The target was a carboxymuconolactone decarboxylase-like domain-containing protein from bacteria.

Target sequence: MAESQLALDKNRVQQLEKFAQLLPNVMGAVRTLSAEVYKDGALSCKVKRLIALALALGAGCHNCTLAQTKYSLDNGATKQEILETLSVVASMRGSNGVAESLRVVQLLDELGKL

Starting minibinder sequence: DPAAEATAAILELLLRFMLKMLKKYGYDISSSDLSPEAEREFDAGHAIWVRSMATKDPKLFKDFLN

A model of the two together, with the target as the first chain:
């Protein structure tokens, strides 16, 4: 049976909250940096989140991939925009990029976004 | 625009390939942990995707998936 990507992401969020309790000043600094980086500028927050998703896929970071998929959706990324981002990864990373992208597809399916 | 339509169709076929691979291999996949059989299948799908994009021929990828 397939492992739920939503359940994995819920666990990620829970562990991040534990980290924030243990190191509140460090997490506060991280959150402040993220707030500034992901503001709308020459690139919208949506586009910056799709770039972050591509980077997560390139690195093979599963938790990063789940987070950036959700952040992209939260900022209005469409199915088409996410699929085009996956195609950039597939072009840059070859078949391994396609393999890493399955996690994104599964998360979209679980969210009813396919 | 027929070229743009072909490109959009091929992207949907890439999604269909990914769904097929999800169904076959499940969801705890890392590109660093692929079996040789899975590697061959991802390589084959990727190669057809590349050729379909280069020729703007969605039928090539569709036939591979069917």
């Amino acid at each position: 049976m397939a492992e739920s990507q939503l359940a994995l992401d819920k666990n990620r969020v829970q562990q991040l909250e534990k980290f924030a309790q243990l190191l509140p000043n460090v997490m506060g600094a991280v959150r402040t940096l993220s707030a500034e980086v992901y503001k709308d500028g020459a690139l919208s927050c949506k586009v910056k989140r799709l770039i972050a998703l591509a980077l997560a896929l390139g690195a093979g970071c599963h938790n990063c991939t789940l987070a950036q998929t959700k952040y992209s959706l939260d900022n209005g990324a469409t199915k088409q925009e996410i699929l085009e981002t996956l195609s950039v990864v597939a072009s840059m990373r070859g078949s391994n990029g396609v393999a890493e992208s399955l996690r994104v597809v599964q998360l979209l399916d679980e969210l009813g976004k396919l | 625009d027929p070229a743009a339509e072909a490109t959009a169709a091929i992207l949907e076929l890439l999604l269909r390939f990914m769904l097929k691979m999800l169904k076959k291999y499940g969801y705890d996949i890392s590109s660093s942990d692929l079996s040789p059989e899975a590697e061959r299948e991802f390589d084959a799908g990727h190669a057809i995707w590349v050729r379909s994009m280069a020729t703007k021929d969605p039928k090539l990828f569709k036939d591979f998936l069917n």

Every structure and every effect on binding described here was predicted by computation, and none was measured.

## Trial 1: I29->P and H46->W

I29->P replaced a binder loop residue whose backbone hydrogen-bonded to target R103. H46->W replaced a helix 2 residue that bonded to the backbone of target A90 and lay against G94 and S95. Together they yielded a looser predicted binder and were dropped. W46 kept the histidine's contacts, but P29 touched target E3 instead of R103, and binder S31 lost its backbone bond to target E100. Proline, lacking an amide hydrogen, may have unsettled the loop, although neither edit was isolated.

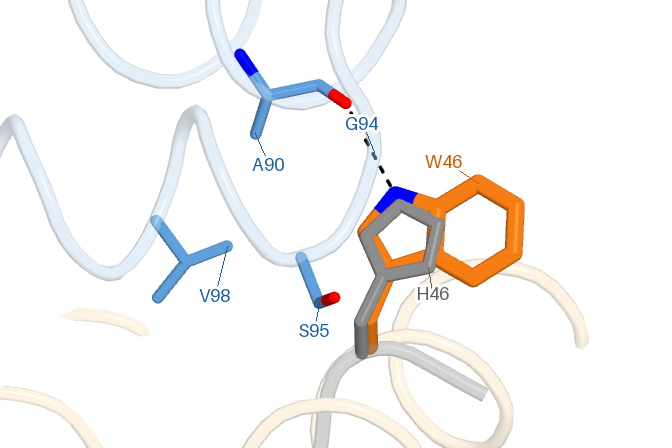
H46->W beside target A90, G94, S95 and V98, with the old side chain gray, the new one orange and target residues blue. Dashes in these pictures mark polar contacts in a single prediction; only those that persist from model to model count as bonds in the text.

## Trial 2: D28->N

D28->N neutralized a binder loop residue that formed a salt bridge with target R103 but sat near the like-charged E3. The variant showed neither gain nor loss in predicted binding and was not retained. N28 hydrogen-bonded to R103, so relief from repulsion may have offset the lost salt bridge.

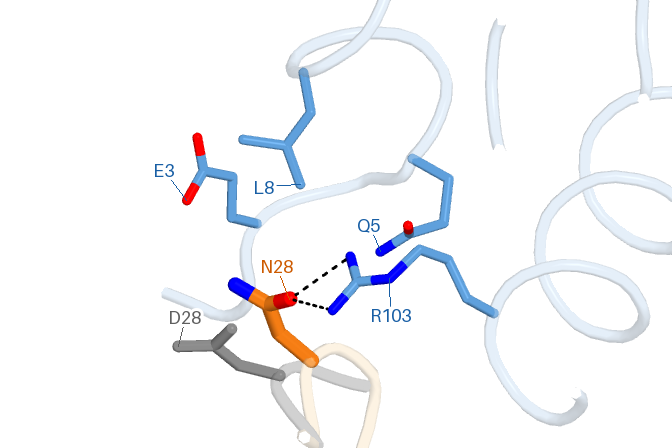
D28->N with target E3, Q5, L8 and R103.

## Trial 3: S30->N and D43->W

S30->N altered a loop residue that only grazed target H62 and E100, and D43->W a helix 2 residue hydrogen-bonded to target S95. Swapping in both left a far weaker predicted binder, which was discarded. It could not be placed reliably on the target, so no contacts explained the result. Trading a small polar partner of S95 for a bulky ring was one possible cause.

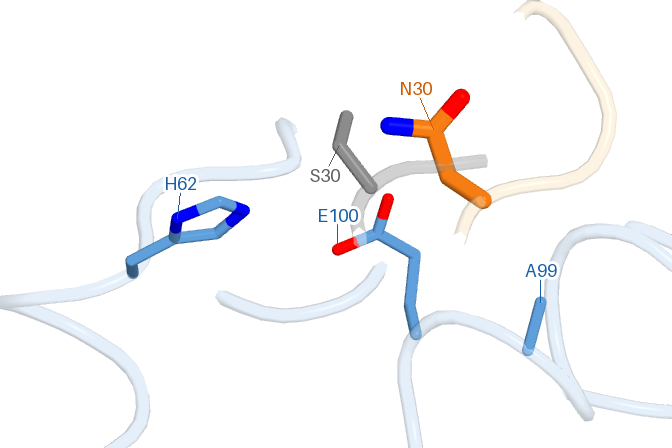
S30->N, overlaid on the earlier design's pose, with target H62, A99 and E100.

## Trial 4: L22->N and W49->V

L22->N changed a helix 1 residue resting against target L102 and Q106, while W49->V shrank a helix 2 residue covering target S87, A90 and S91. The variant was expected to bind much less strongly and was rejected. Its position on the target was uncertain. Both edits removed nonpolar surface from the interface, and either could have been responsible.

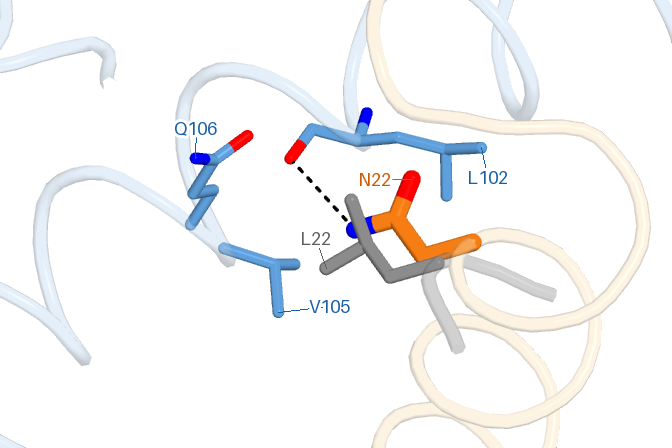
L22->N with target L102, V105 and Q106.

## Trial 5: L22->F

L22->F alone put an aromatic ring in place of the leucine that met target L102 and Q106. Introducing it brought a steep decline in predicted binding, and the starting design stood. No dependable model of the complex emerged. Because phenylalanine is also hydrophobic, the difficulty probably lay in its size or shape.

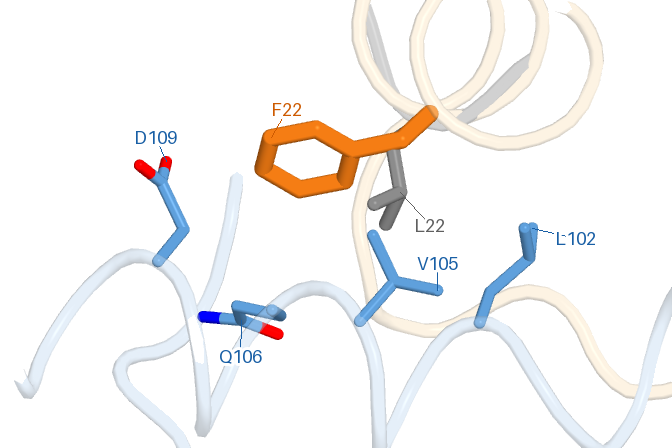
L22->F with target L102, V105, Q106 and D109.

## Trial 6: E12->D and F42->W

E12->D shortened a helix 1 residue in marginal contact with target K79, Q80 and L83. F42->W enlarged a helix 2 ring seated on target V98, A99 and L102. Against the target, the variant was predicted to perform far worse than the best design so far and was set aside. Tryptophan may have overfilled its site, but without a trustworthy pose this remained conjecture.

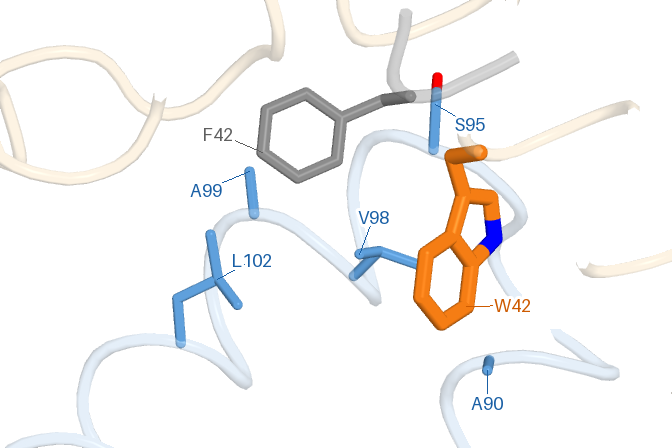
F42->W with target A90, S95, V98, A99 and L102.

## Trial 7: H46->L

H46->L removed the binder histidine that bonded to the backbone of target A90 and leaned on G94 and S95. Applied to the starting design, it yielded a looser modelled binder and was not kept. L46 touched only G94, although binder F42 now reached S95. Exposed backbone at this site seemed to favor a hydrogen-bonding side chain, which leucine could not supply.

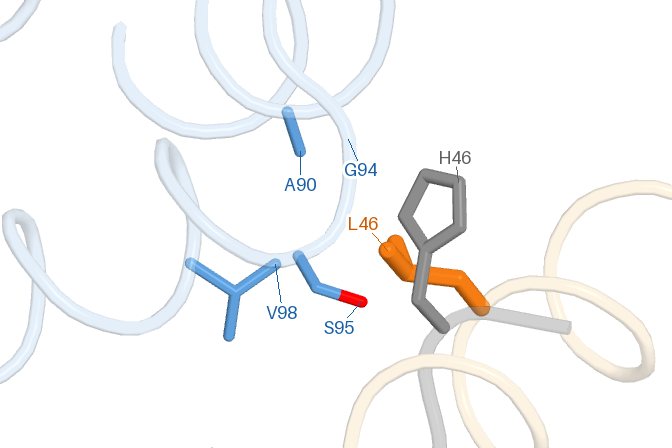
H46->L with target A90, G94, S95 and V98.

## Trial 8: L22->I

L22->I exchanged the leucine lying against target L102 and Q106 for its isomer. The variant was one to keep: predicted to bind far better, it became the best design so far. I22 held both contacts and added target V105. Binder Y27 also reached target L102, and binder S31 gained a hydrogen bond to target R93. Branching closer to the backbone apparently suited this hydrophobic patch, improving the fit without adding bulk.

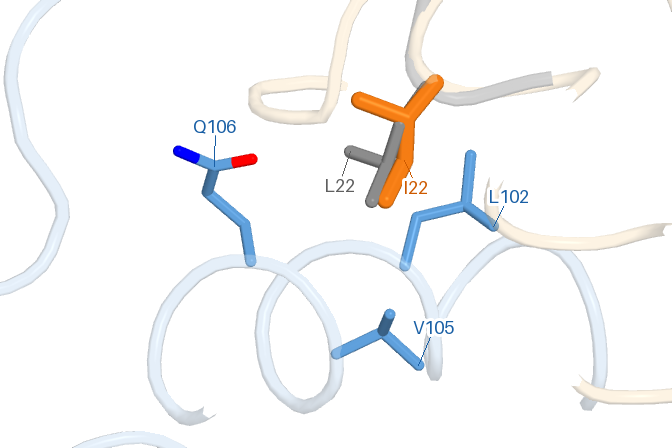
L22->I with target L102, V105 and Q106.

## Trial 9: L11->P

L11->P replaced a helix 1 residue in contact with target L83. Swapping it in left a weaker predicted binder, so L11 stayed. P11 still touched L83, but contacts shifted elsewhere. Binder L14, M18 and S30 gained partners, while binder I22, S31 and W49 lost target Q106, R93 and S91, respectively. Proline interrupts helical hydrogen bonding and may have changed how the helix sat.

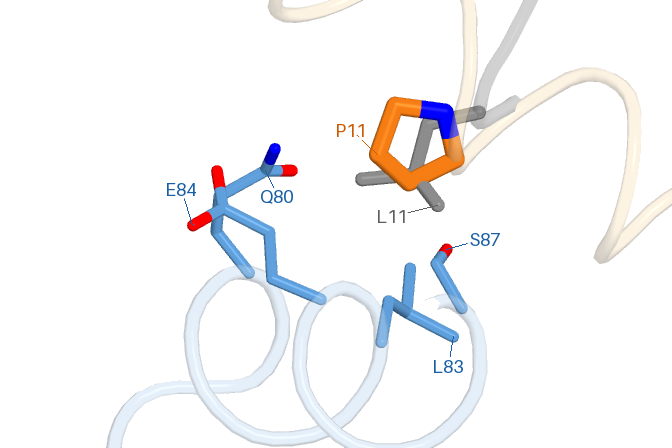
L11->P with target Q80, L83, E84 and S87.

## Trial 10: L11->D and I22->A

L11->D placed a charge where leucine had met target L83, and I22->A trimmed the side chain spanning target L102, V105 and Q106. The variant was expected to bind less strongly and was dropped. D11 hydrogen-bonded to target Q80 but lay near the negative E84, and A22 reached only L102. Charge repulsion and reduced packing could each have contributed.

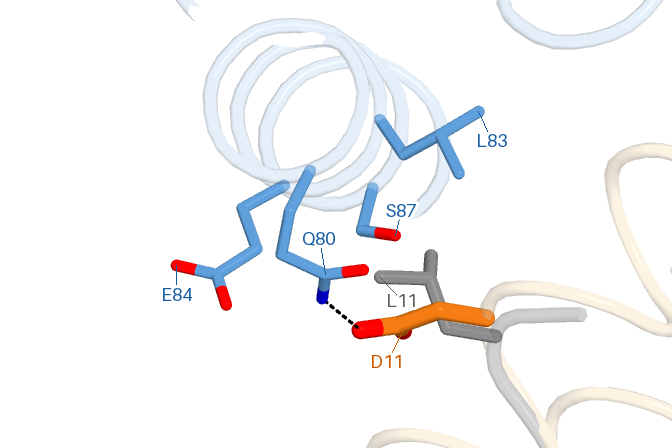
L11->D with target Q80, L83, E84 and S87.

## Trial 11: D28->E

D28->E lengthened the acidic loop residue paired with target R103. Its introduction brought a decline in computed binding, and it was not carried forward. E28 gave up the salt bridge and bonded to the backbone of target E3. The extra methylene probably moved the carboxylate out of register with the arginine.

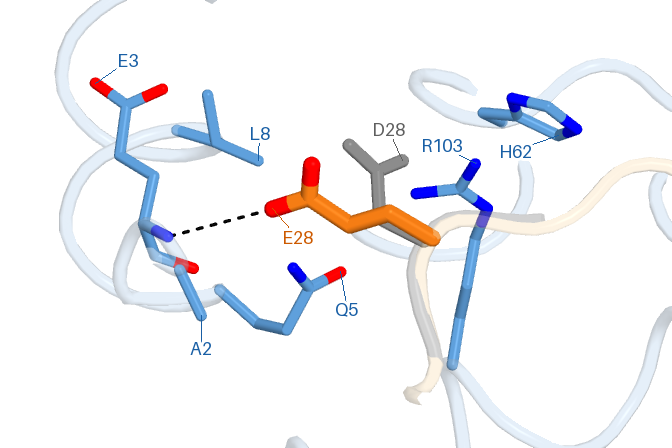
D28->E with target A2, E3, Q5, L8, H62 and R103.

## Trial 12: D28->N with I22 present

D28->N again replaced the salt-bridge partner of target R103, this time in the binder carrying I22. The variant was predicted to perform better against the target than the best design so far, and took its place. N28 hydrogen-bonded to target Q5, R103 and the E3 backbone, although binder Y27 lost its own bond to that backbone and I22 drew away from target Q106. An amide both donates and accepts hydrogen bonds, which plausibly suited this mixed polar site. The contrast with trial 2 suggested that the edit's value depended on the surrounding design.

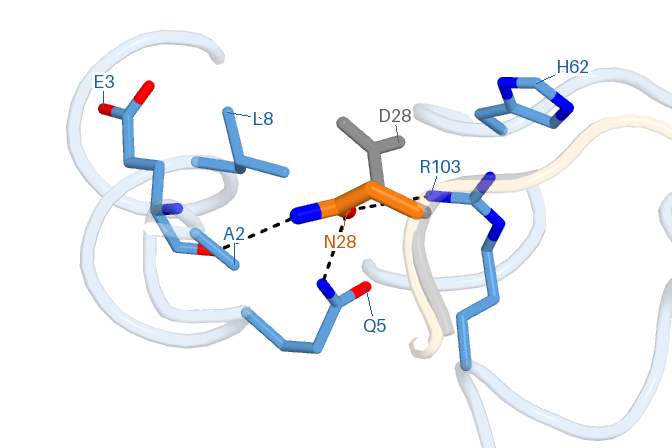
D28->N with target A2, E3, Q5, L8, H62 and R103.

## Trial 13: S30->D

S30->D added a charge at the loop position that brushed target H62 and E100. Applied to this binder, it yielded looser predicted binding and was rejected. D30 sat close to E100, making repulsion between the carboxylates a likely cause. The neighboring binder residue I29 also shifted from target L102 to A99.

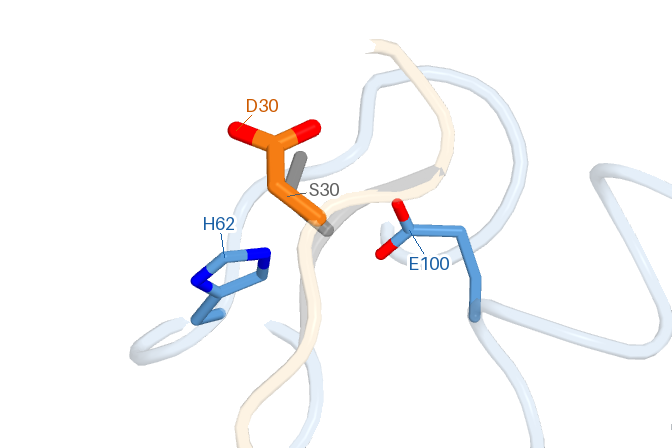
S30->D with target H62 and E100.

## Trial 14: Y27->P and E39->Q

Y27->P removed a loop tyrosine lying against target A2, Q5 and Q106, and E39->Q neutralized a helix 2 residue with no lasting target contact. The variant earned its place as the best design so far, with better predicted binding. P27 touched only Q106, and Q39 hydrogen-bonded to target N96. Binder E12 gained a salt bridge to target K79 and I22 regained Q106, while binder N28 released the target E3 backbone. A stiffer loop, the new polar contacts or both may have helped.

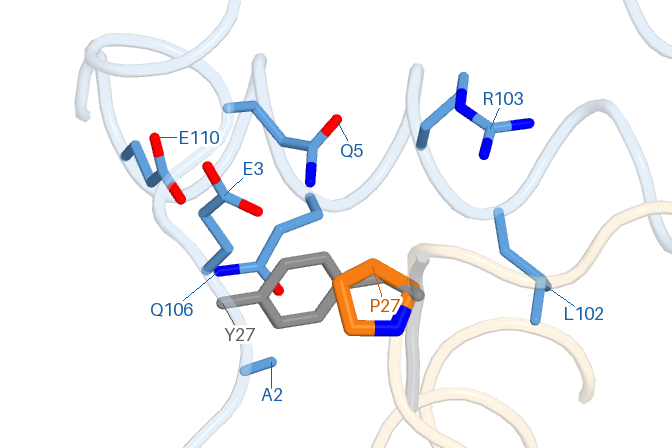
Y27->P with target A2, E3, Q5, L102, R103, Q106 and E110.

## Trial 15: S52->A and D63->K

S52->A in helix 2 and D63->K in helix 3 changed residues that did not consistently touch the target. Swapping them in left an about equally good predicted binder, and neither was adopted. A52 and K63 likewise made no stable contact, which probably explained why even a charge reversal mattered little.

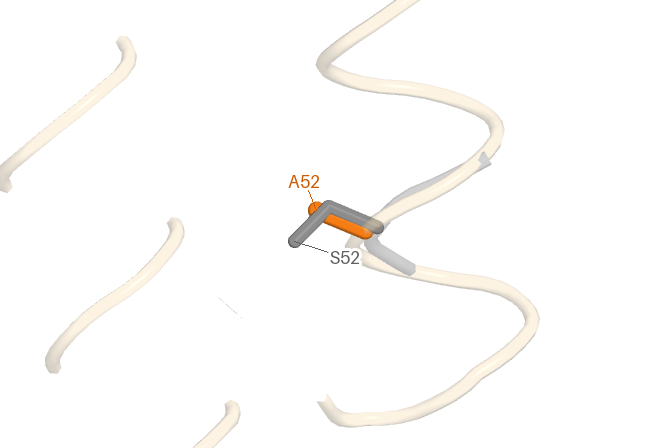
S52->A, with no target residue near enough to be drawn.

## Trial 16: Q39->K

Q39->K gave a positive charge to the binder residue bonded to target N96. The variant was expected to bind about as strongly, so Q39 remained. K39 hydrogen-bonded to both S95 and N96 of the target, while binder E12 lost its salt bridge to target K79. These changes may have cancelled out.

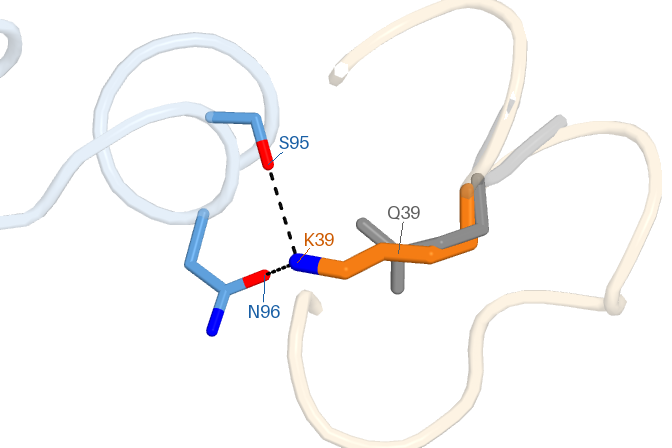
Q39->K with target S95 and N96.

## Trial 17: L11->F

L11->F enlarged the helix 1 leucine that rested on target L83 and E84. Introducing it produced a decline in modelled binding, and it was discarded. F11 lay against target E84 and S87, away from L83, and binder W49 lost contact with target S91. The ring seemed unable to occupy the leucine's place and may have disturbed the tryptophan.

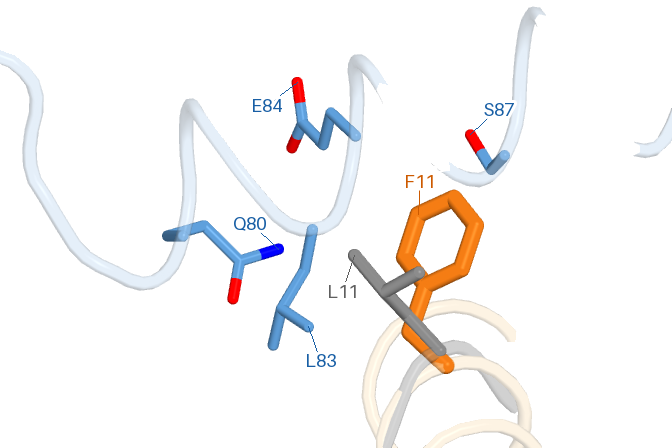
L11->F with target Q80, L83, E84 and S87.

## The best design and the target's preferences

The best design overall carried L22->I, Y27->P, D28->N and E39->Q. It was predicted to bind far better than the starting design, with a confidently modelled interface.

Final sequence: DPAAEATAAILELLLRFMLKMIKKYGPNISSSDLSPEAQREFDAGHAIWVRSMATKDPKLFKDFLN

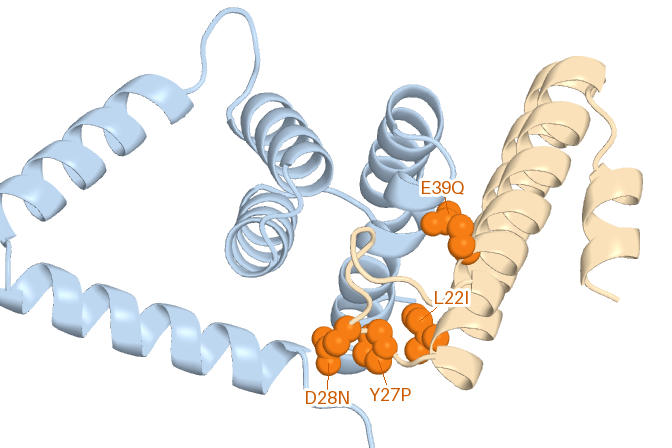
The final complex, with the target pale blue, the binder pale orange and side chains that differ from the start as orange spheres.

The predictions favored a closely fitted hydrophobic face on binder helix 1. There, L11, L15, F17, M18, L19, M21 and I22 covered a target surface built around L83, L86, V98, L102 and V105. Isoleucine at position 22 gave the largest predicted gain, and leucine was preferred at position 11. On helix 2, F42 met target V98, A99 and L102, and W49 covered target S87, A90 and S91, though neither aromatic was varied alone. Position 46 appeared to need a side chain able to bond to the target A90 backbone.

Among the polar contacts, the favored design had a neutral amide at binder position 28 facing target Q5, the I29 backbone bonded to target R103, and S31 bonded to target R93 and E100. Binder D43 engaged target S95, and either glutamine or lysine at position 39 served target N96.

The predictions disfavored phenylalanine at binder position 11 or 22, proline at 11, glutamate at 28, leucine at 46 and a negative charge at 30 beside target E100. Evidence from paired edits alone also cautioned against aspartate at 11, a small or polar residue at 22, proline at 29, tryptophan at 42 or 43, and valine at 49.